Designing an antibody against a plant alpha-galactosidase

The target is an alpha-galactosidase, an enzyme that trims galactose from sugar chains, from the fabid group of plants. The sequence used may be a single domain of it.

Target sequence: MVWAGPLSGSRLAVVLWNRCSVASTITTDWNVLGLKPNTSVSVRDLWLHEDVEGDAVSSFGAEVDPHDCKMFIFTPVATSRAEM

The binder is an antibody Fv, and it starts as: VH: QVQLVQSGAEVKKPGASVKVSCKASGYTSTKRWIGWFRQAPGQGLEWIGDIFPAKGTTNYNEIFKGKATMTADTSTNTAYMELSSLRSEDTAVYYCSRQIMPGTFAYWGQGTLVTVSS VL: DIQMTQRPDSLSASVGDRVTMSCKSSQSIIDSEIEMDLLTWYQQKPGQPPKLLIYWAYMRASGVPDRFSGSGSGTDFTFTISSLQPEDIATYYCQNYYKNRATFGQGTKVEIK

The two are predicted to dock like this:
């Protein structure tokens, strides 16, 4: 299950939930989040207090432990530098 | 249901060290911060620091740097906090707690009384 | 370092009364990444660990009765018990979480007259 909420600067707070009894990769795509397909975002891992290496485009996923969640901040690559 | 079970009470002399354990039962994630706190008799709560067991990353309250050492053993779902060079002022109940949201410590151990007396 | 000051240090009220206490930080504690005040209210009874009541200033934790509420932002925060019950005798603590550090207020002790 995926939750998203808007933040200032066109950012999104995104929560990935694993409702299953086994660890699995929980994935979201821009269709679900309401982002344009070619939007590039940088990703901040709020549990680790670290940036995820590399930008994400079109989809993002992370491994989530059983009955647990992870929270991220998606920041659009804020300039026109990303020609996608 | 997540439960945190701490090691039993300890009586120590000044200058000794103590290591308190915090074992998660029903807890399957090493990807959450475990905080350590103390509470002297009749006093308020004080944050010692926290650890992210999956990576071993730590944050310490400045007043406990060099005094407290936090570690974790992910194979046993157990976090540890060691205090060195104990003084009578370190007499307190020590708690571990697990974060559920940024900044939010929801699951608490039962506490471990450490008494430092000559 | 951020200082958290709770007021009052103690209070005495009757069952059914509305009880209010404050928590003030020495500087704004809003988290710039998630744009929320990471302020928590705990209840603690003698011989027990703290119990989470309110997180992120106003979010009531699961299973916490609606008579408990939190409000405020920036530096000034309020915790309210709308109708005090006998089981609410406890000390209440606020805690911030700012730049990966936690700081507690000194506590407010609530007693029944």
């Amino acid at each position: 299950m995926v939750w998203a909420g808007p933040l200032s600067g066109s950012r999104l707070a995104v929560v990935l939930w694993n409702r299953c009894s086994v660890a699995s990769t929980i994935t979201t795509d821009w269709n679900v989040l309401g982002l344009k397909p070619n939007t590039s975002v940088s990703v901040r891992d709020l549990w680790l207090h670290e940036d995820v290496e590399g930008d994400a485009v079109s989809s993002f996923g992370a491994e989530v432990d059983p009955h647990d969640c992870k929270m991220f901040i998606f920041t659009p690559v804020a300039t026109s530098r990303a020609e996608m | 249901q997540v439960q945190l079970v701490q090691s039993g009470a300890e009586v120590k002399k000044p200058g000794a060290s103590v290591k308190v354990s915090c074992k998660a039962s029903g807890y399957t994630s090493t990807k959450r911060w475990i905080g350590w706190f103390r509470q002297a008799p009749g006093q308020g709560l004080e944050w010692i620091g926290d650890i992210f067991p999956a990576k071993g990353t730590t944050n310490y309250n400045e007043i406990f740097k060099g005094k407290a050492t936090m570690t974790a053993d992910t194979s046993t779902n157990t976090a540890y906090m060691e205090l060195s060079s104990l003084r009578s002022e370190d007499t307190a109940v020590y708690y571990c707690s697990r974060q559920i949201m940024p900044g939010t410590f929801a699951y608490w151990g039962q506490g471990t009384l450490v008494t430092v007396s000559s | 370092d951020i200082q958290m000051t709770q007021r009052p240090d103690s209070l005495s009220a009757s069952v059914g009364d509305r009880v209010t206490m404050s928590c003030k930080s020495s500087q704004s504690i809003i988290d710039s990444e998630i744009e929320m005040d990471l302020l928590t209210w705990y209840q603690q009874k003698p011989g027990q660990p703290p119990k989470l009541l309110i997180y992120w200033a106003y979010m009531r934790a699961s299973g916490v009765p609606d008579r408990f509420s939190g409000s405020g932002s920036g530096t000034d925060f309020t915790f309210t018990i709308s109708s005090l019950q006998p089981e609410d005798i406890a000390t209440y603590y606020c805690q911030n979480y700012y730049k990966n550090r936690a700081t507690f207020g000194q506590g407010t002790k609530v007693e029944i007259k």

The site spans strand residues L7, S8, R11, R44, D45, H49, E50, H67 to M71 and I73, plus loop residues L46, W47, L48, D65 and P66. Binder residues are marked VH or VL, and unmarked ones belong to the target. Numbering runs sequentially along each chain rather than following an antibody scheme.

All structures and binding effects here are predictions from scoring modelled interfaces, not measurements. Each mutant is built on, and compared with, the working design, the best one so far.

1. Problem: What does VH I100K, in CDR-H3, do to the starting design? Solution: It is predicted to be harmless but no better, so it is set aside. Isoleucine and lysine both only graze W47, which probably leaves little to gain or lose.

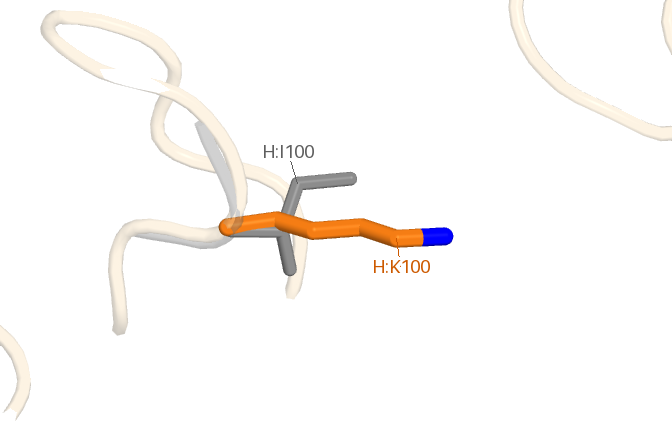
VH I100K, with the old side chain gray and the new one orange; target residues, blue in these close-ups, are too distant to appear here. In every panel, a dashed line is a polar contact in that particular model; the description keeps to bonds found in a majority of the models.

2. Problem: How does VH R32Y in CDR-H1 fare alongside VH F52I in CDR-H2? Solution: The pair is expected to hurt, and no reliable pose emerges. In the working design, VH R32 lies against W47, forms a salt bridge with D68 and hydrogen-bonds to the C69 backbone, while VH F52 covers W47 and L48. Losing either the charge or the ring could be responsible.

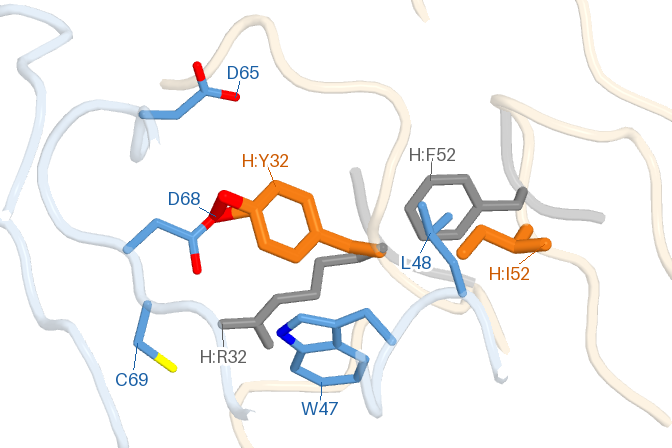
VH R32Y and VH F52I with W47, L48, D65, D68 and C69.

3. Problem: What follows from VL I34D, in CDR-L1? Solution: This mutant underperforms badly in silico and cannot be placed with confidence. The isoleucine rests on L46, and the likely lesson is that a charge, costly to strip of water, does not suit this hydrophobic spot.

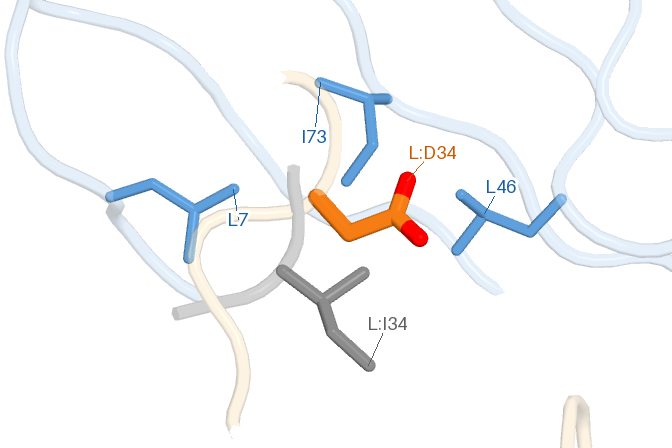
VL I34D with L7, L46 and I73.

4. Problem: What about VH K31Y in CDR-H1 with VL N100Q in CDR-L3? Solution: Together they are predicted to be helpful, and the mutant becomes the working design. VH K31 pairs with E63 but sits near the like charge of K70. Tyrosine instead hydrogen-bonds to D45 and nestles against D45, W47 and K70. VL Q100 still touches H49, without the asparagine's hydrogen bond. Better packing and relieved repulsion are plausible causes, though neither mutation is tested alone.

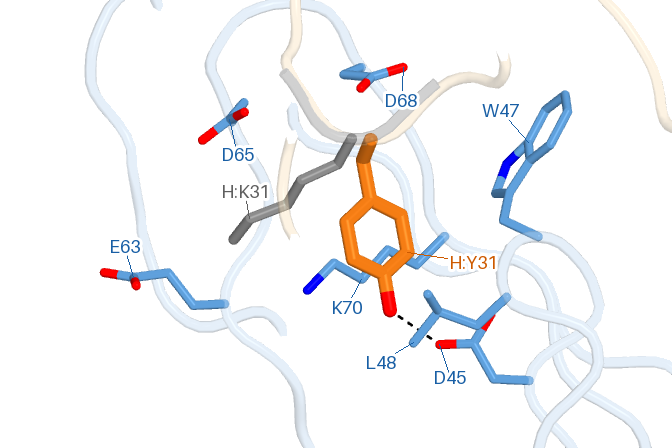
VH K31Y with D45, W47, L48, E63, D65, D68 and K70.

5. Problem: What happens with VH S29N in CDR-H1 and VL E33Q in CDR-L1? Solution: The pair is predicted to be harmless, and the working design stays. VH S29 hydrogen-bonds to D65 and D68; asparagine touches both but bonds only to D68. VL Q33 gives up the glutamate's packing and salt bridge with R44 while retaining its backbone hydrogen bond to R11, so that bridge may be dispensable.

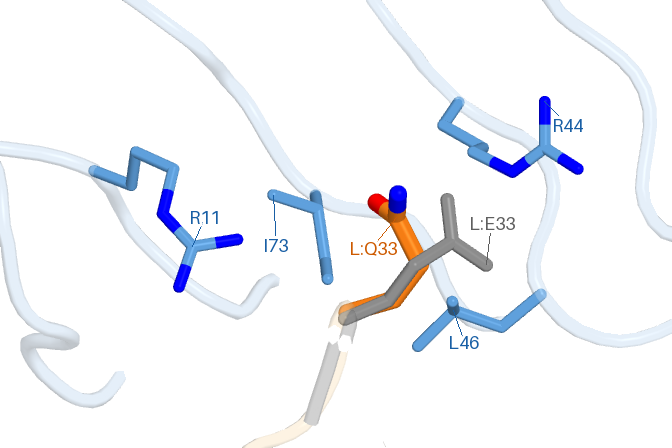
VL E33Q with R11, R44, L46 and I73.

6. Problem: How does VH W33L in CDR-H1 combine with VH M101W in CDR-H3? Solution: The mutant underperforms in silico. VH W33 hydrogen-bonds to the W47 backbone and leans on H49, whereas leucine makes no lasting contact. The new VH W101 meets W17, W47 and C69, where methionine only brushes the target, but this apparently cannot make up the loss.

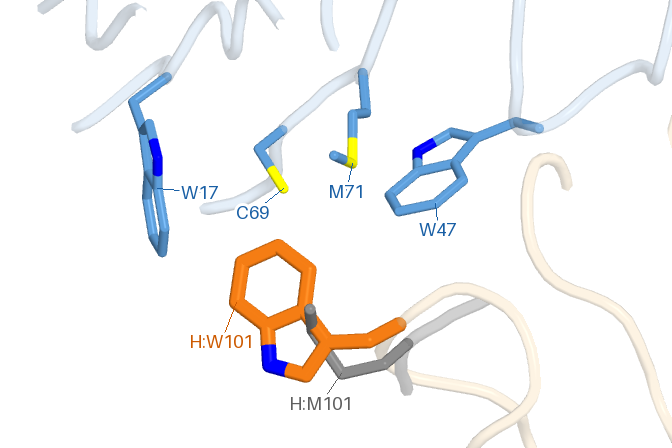
VH M101W with W17, W47, C69 and M71.

7. Problem: What is the effect of VH Q99H in CDR-H3 with VL E33G? Solution: They are expected neither to help nor to hurt, and are not kept. VH H99 loses the glutamine's packing on W47. VL G33 loses R44 but still holds R11 through its backbone. New contacts, VL I34 with I73 and VL Y97 with H49, may compensate.

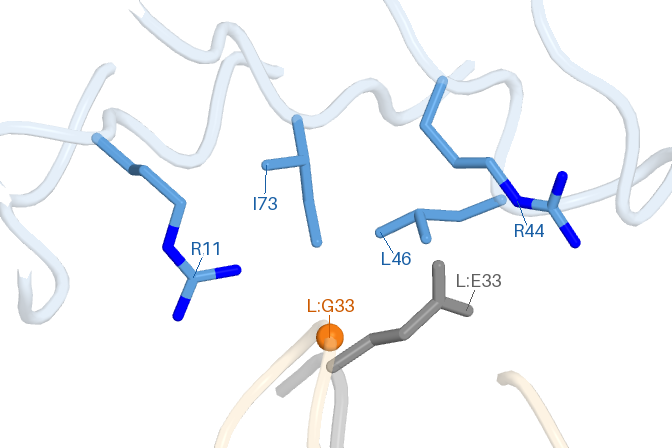
VL E33G with R11, R44, L46 and I73.

8. Problem: What does VH T30V, in CDR-H1, bring? Solution: This swap of hydroxyl for methyl is predicted to be harmless, with no gain to carry forward. Both residues merely skim D65, so the target probably senses little difference.

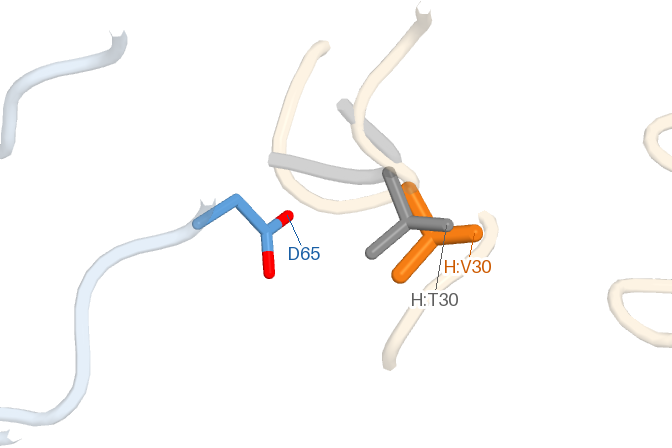
VH T30V with D65.

9. Problem: How does VH T57K, in CDR-H2, fare? Solution: It outperforms the working design in silico and replaces it. Threonine hardly reaches E50. The longer, positive lysine lies along that glutamate, forms a salt bridge with it and hydrogen-bonds to the L48 backbone. This added reach plausibly explains the gain, though no single contact is shown to be necessary.

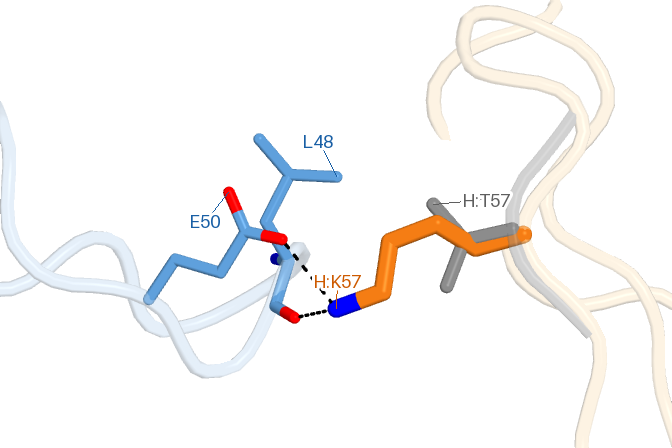
VH T57K with L48 and E50.

10. Problem: What comes of VH Y31D with VH W33T? Solution: The combination is predicted to be harmful. VH D31 loses the tyrosine's bond to D45 and only brushes W47, L48 and K70. VH T33 grazes W47 without the tryptophan's hydrogen bond or H49 contact, and the pose shifts. These short side chains probably cannot fill the space the rings occupy.

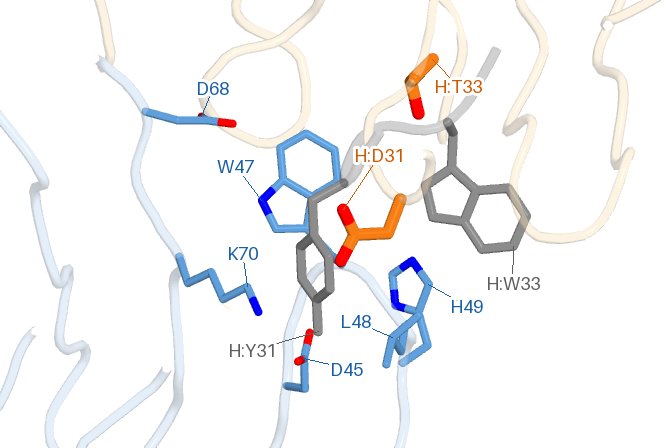
VH Y31D and VH W33T with D45, W47, L48, H49, D68 and K70.

11. Problem: And VH Y31E with VL I34R? Solution: These are expected to hurt severely, and the model finds no dependable pose. The glutamate replaces a ring bonded to acidic D45, and the arginine replaces the hydrophobic partner of L46. Either could be at fault, but both charges tried at VL 34 now accompany large predicted losses.

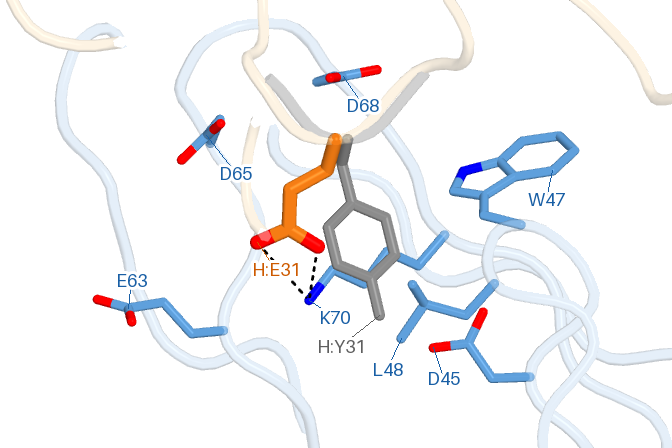
VH Y31E with D45, W47, L48, E63, D65, D68 and K70.

12. Problem: What if VH Y31D is paired with VH W33I? Solution: The mutant underperforms by a wide margin in silico. The pose moves, VH D31 rests on L48 instead of D45, W47 and K70, and VH I33 finds no stable partner. Hydrophobicity alone seems a poor substitute for tryptophan, although the contacts do not explain why this drop exceeds that of mutant 10.

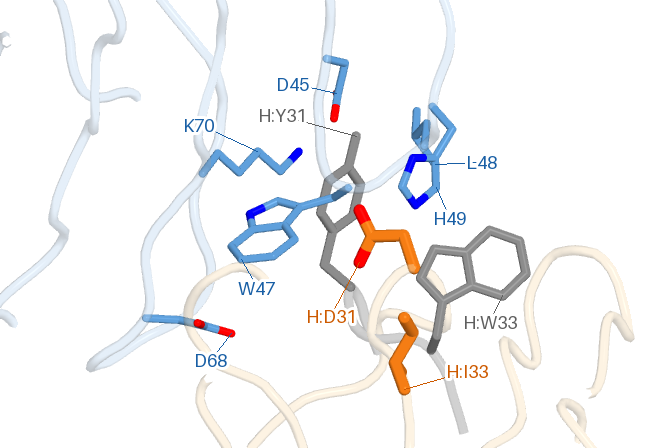
VH Y31D and VH W33I with D45, W47, L48, H49, D68 and K70.

13. Problem: What results from VH K57L with VL E33W? Solution: The pair is predicted to be harmless, leaving the working design in place. VH L57 loses the lysine's salt bridge and hydrogen bond, scarcely meeting L48 and E50. VL W33 also loses a salt bridge, but retains the R11 backbone bond and lies against R44 and I73. Its packing may offset the losses, or the lysine's bonds may be dispensable.

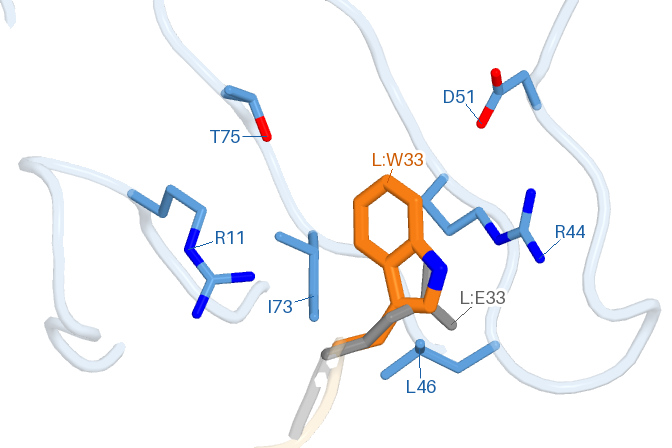
VL E33W with R11, R44, L46, D51, I73 and T75.

14. Problem: How does VH Y31H perform alone? Solution: It is expected to hurt. Histidine retains the K70 contact but loses W47 and D45, hydrogen bond included. This single mutation suggests that tyrosine's length and hydroxyl matter, beyond simply having a ring.

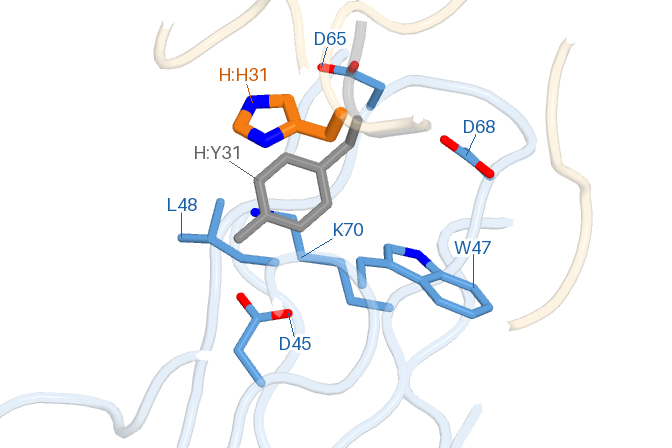
VH Y31H with D45, W47, L48, D65, D68 and K70.

15. Problem: What do VH W33L and VH F52M do together? Solution: They are predicted to be very harmful, and no trustworthy pose results. The original rings jointly cover W47, L48 and H49. Aliphatic replacements probably lack their broad faces, and neither offers the indole's hydrogen-bond donor.

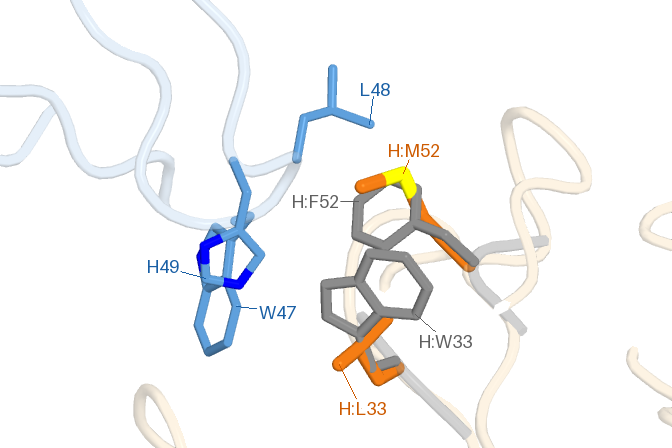
VH F52M and VH W33L, laid onto the earlier design's pose, with W47, L48 and H49.

16. Problem: How does VH I100K fare alongside VL E33D? Solution: This mutant outperforms the working design in silico and is kept. VH K100, like isoleucine, only grazes W47, and VL D33 preserves the glutamate's contacts with R11 and R44. Elsewhere, VH P102 gains L46, VH M101 leaves M71 and VL E35 loses its bond to the S8 backbone. The contacts do not explain the gain. VH I100K alone is neutral in mutant 1, but the background differs, so neither mutation can claim the credit.

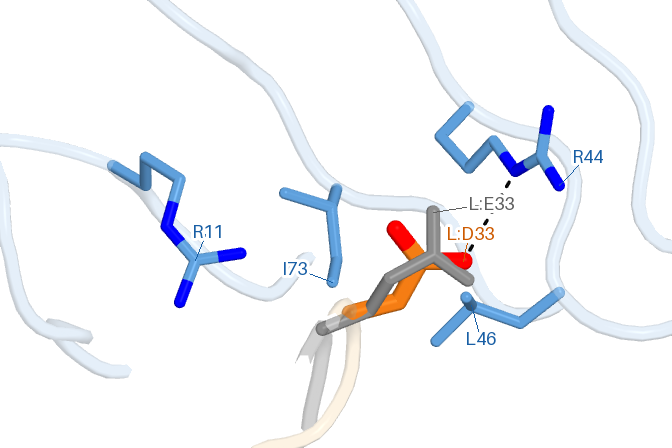
VL E33D with R11, R44, L46 and I73.

Mutant 16 is the best design overall, predicted to be far better than the start, with a confidently modelled interface. It carries VH K31Y, T57K and I100K, and VL E33D and N100Q.

Final sequence: VH: QVQLVQSGAEVKKPGASVKVSCKASGYTSTYRWIGWFRQAPGQGLEWIGDIFPAKGKTNYNEIFKGKATMTADTSTNTAYMELSSLRSEDTAVYYCSRQKMPGTFAYWGQGTLVTVSS VL: DIQMTQRPDSLSASVGDRVTMSCKSSQSIIDSDIEMDLLTWYQQKPGQPPKLLIYWAYMRASGVPDRFSGSGSGTDFTFTISSLQPEDIATYYCQNYYKQRATFGQGTKVEIK

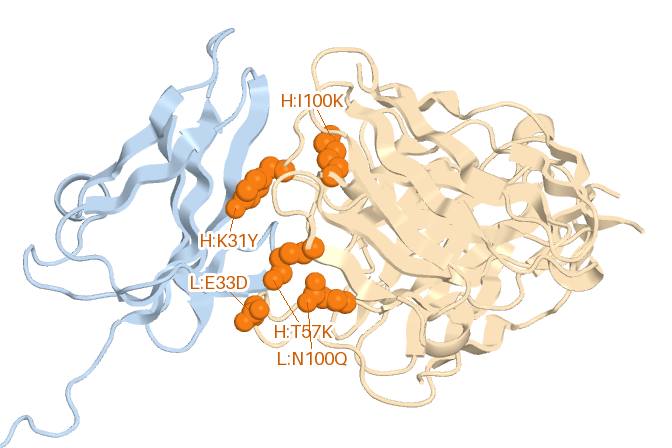
The final complex, with the target pale blue, the binder pale orange and the side chains that differ from the start as orange spheres.

What does this target want? The predictions favor aromatic side chains around W47: tyrosine at VH 31 reaching D45 and K70, tryptophan at VH 33 bonding to the W47 backbone, and phenylalanine at VH 52 covering L48. They also favor arginine at VH 32 facing D68, lysine over threonine at VH 57 beside E50, and hydrophobic isoleucine at VL 34 against L46. The evidence for VH 32, 33 and 52 comes only from paired mutations.

VH 29, 30 and 99 appear more forgiving. So does VL 33, where every variant retains the backbone bond to R11, though the best design has aspartate there and lysine at VH 100. The predictions argue against charge at VL 34, acids or histidine at VH 31, and smaller, non-aromatic side chains at VH 33 and 52.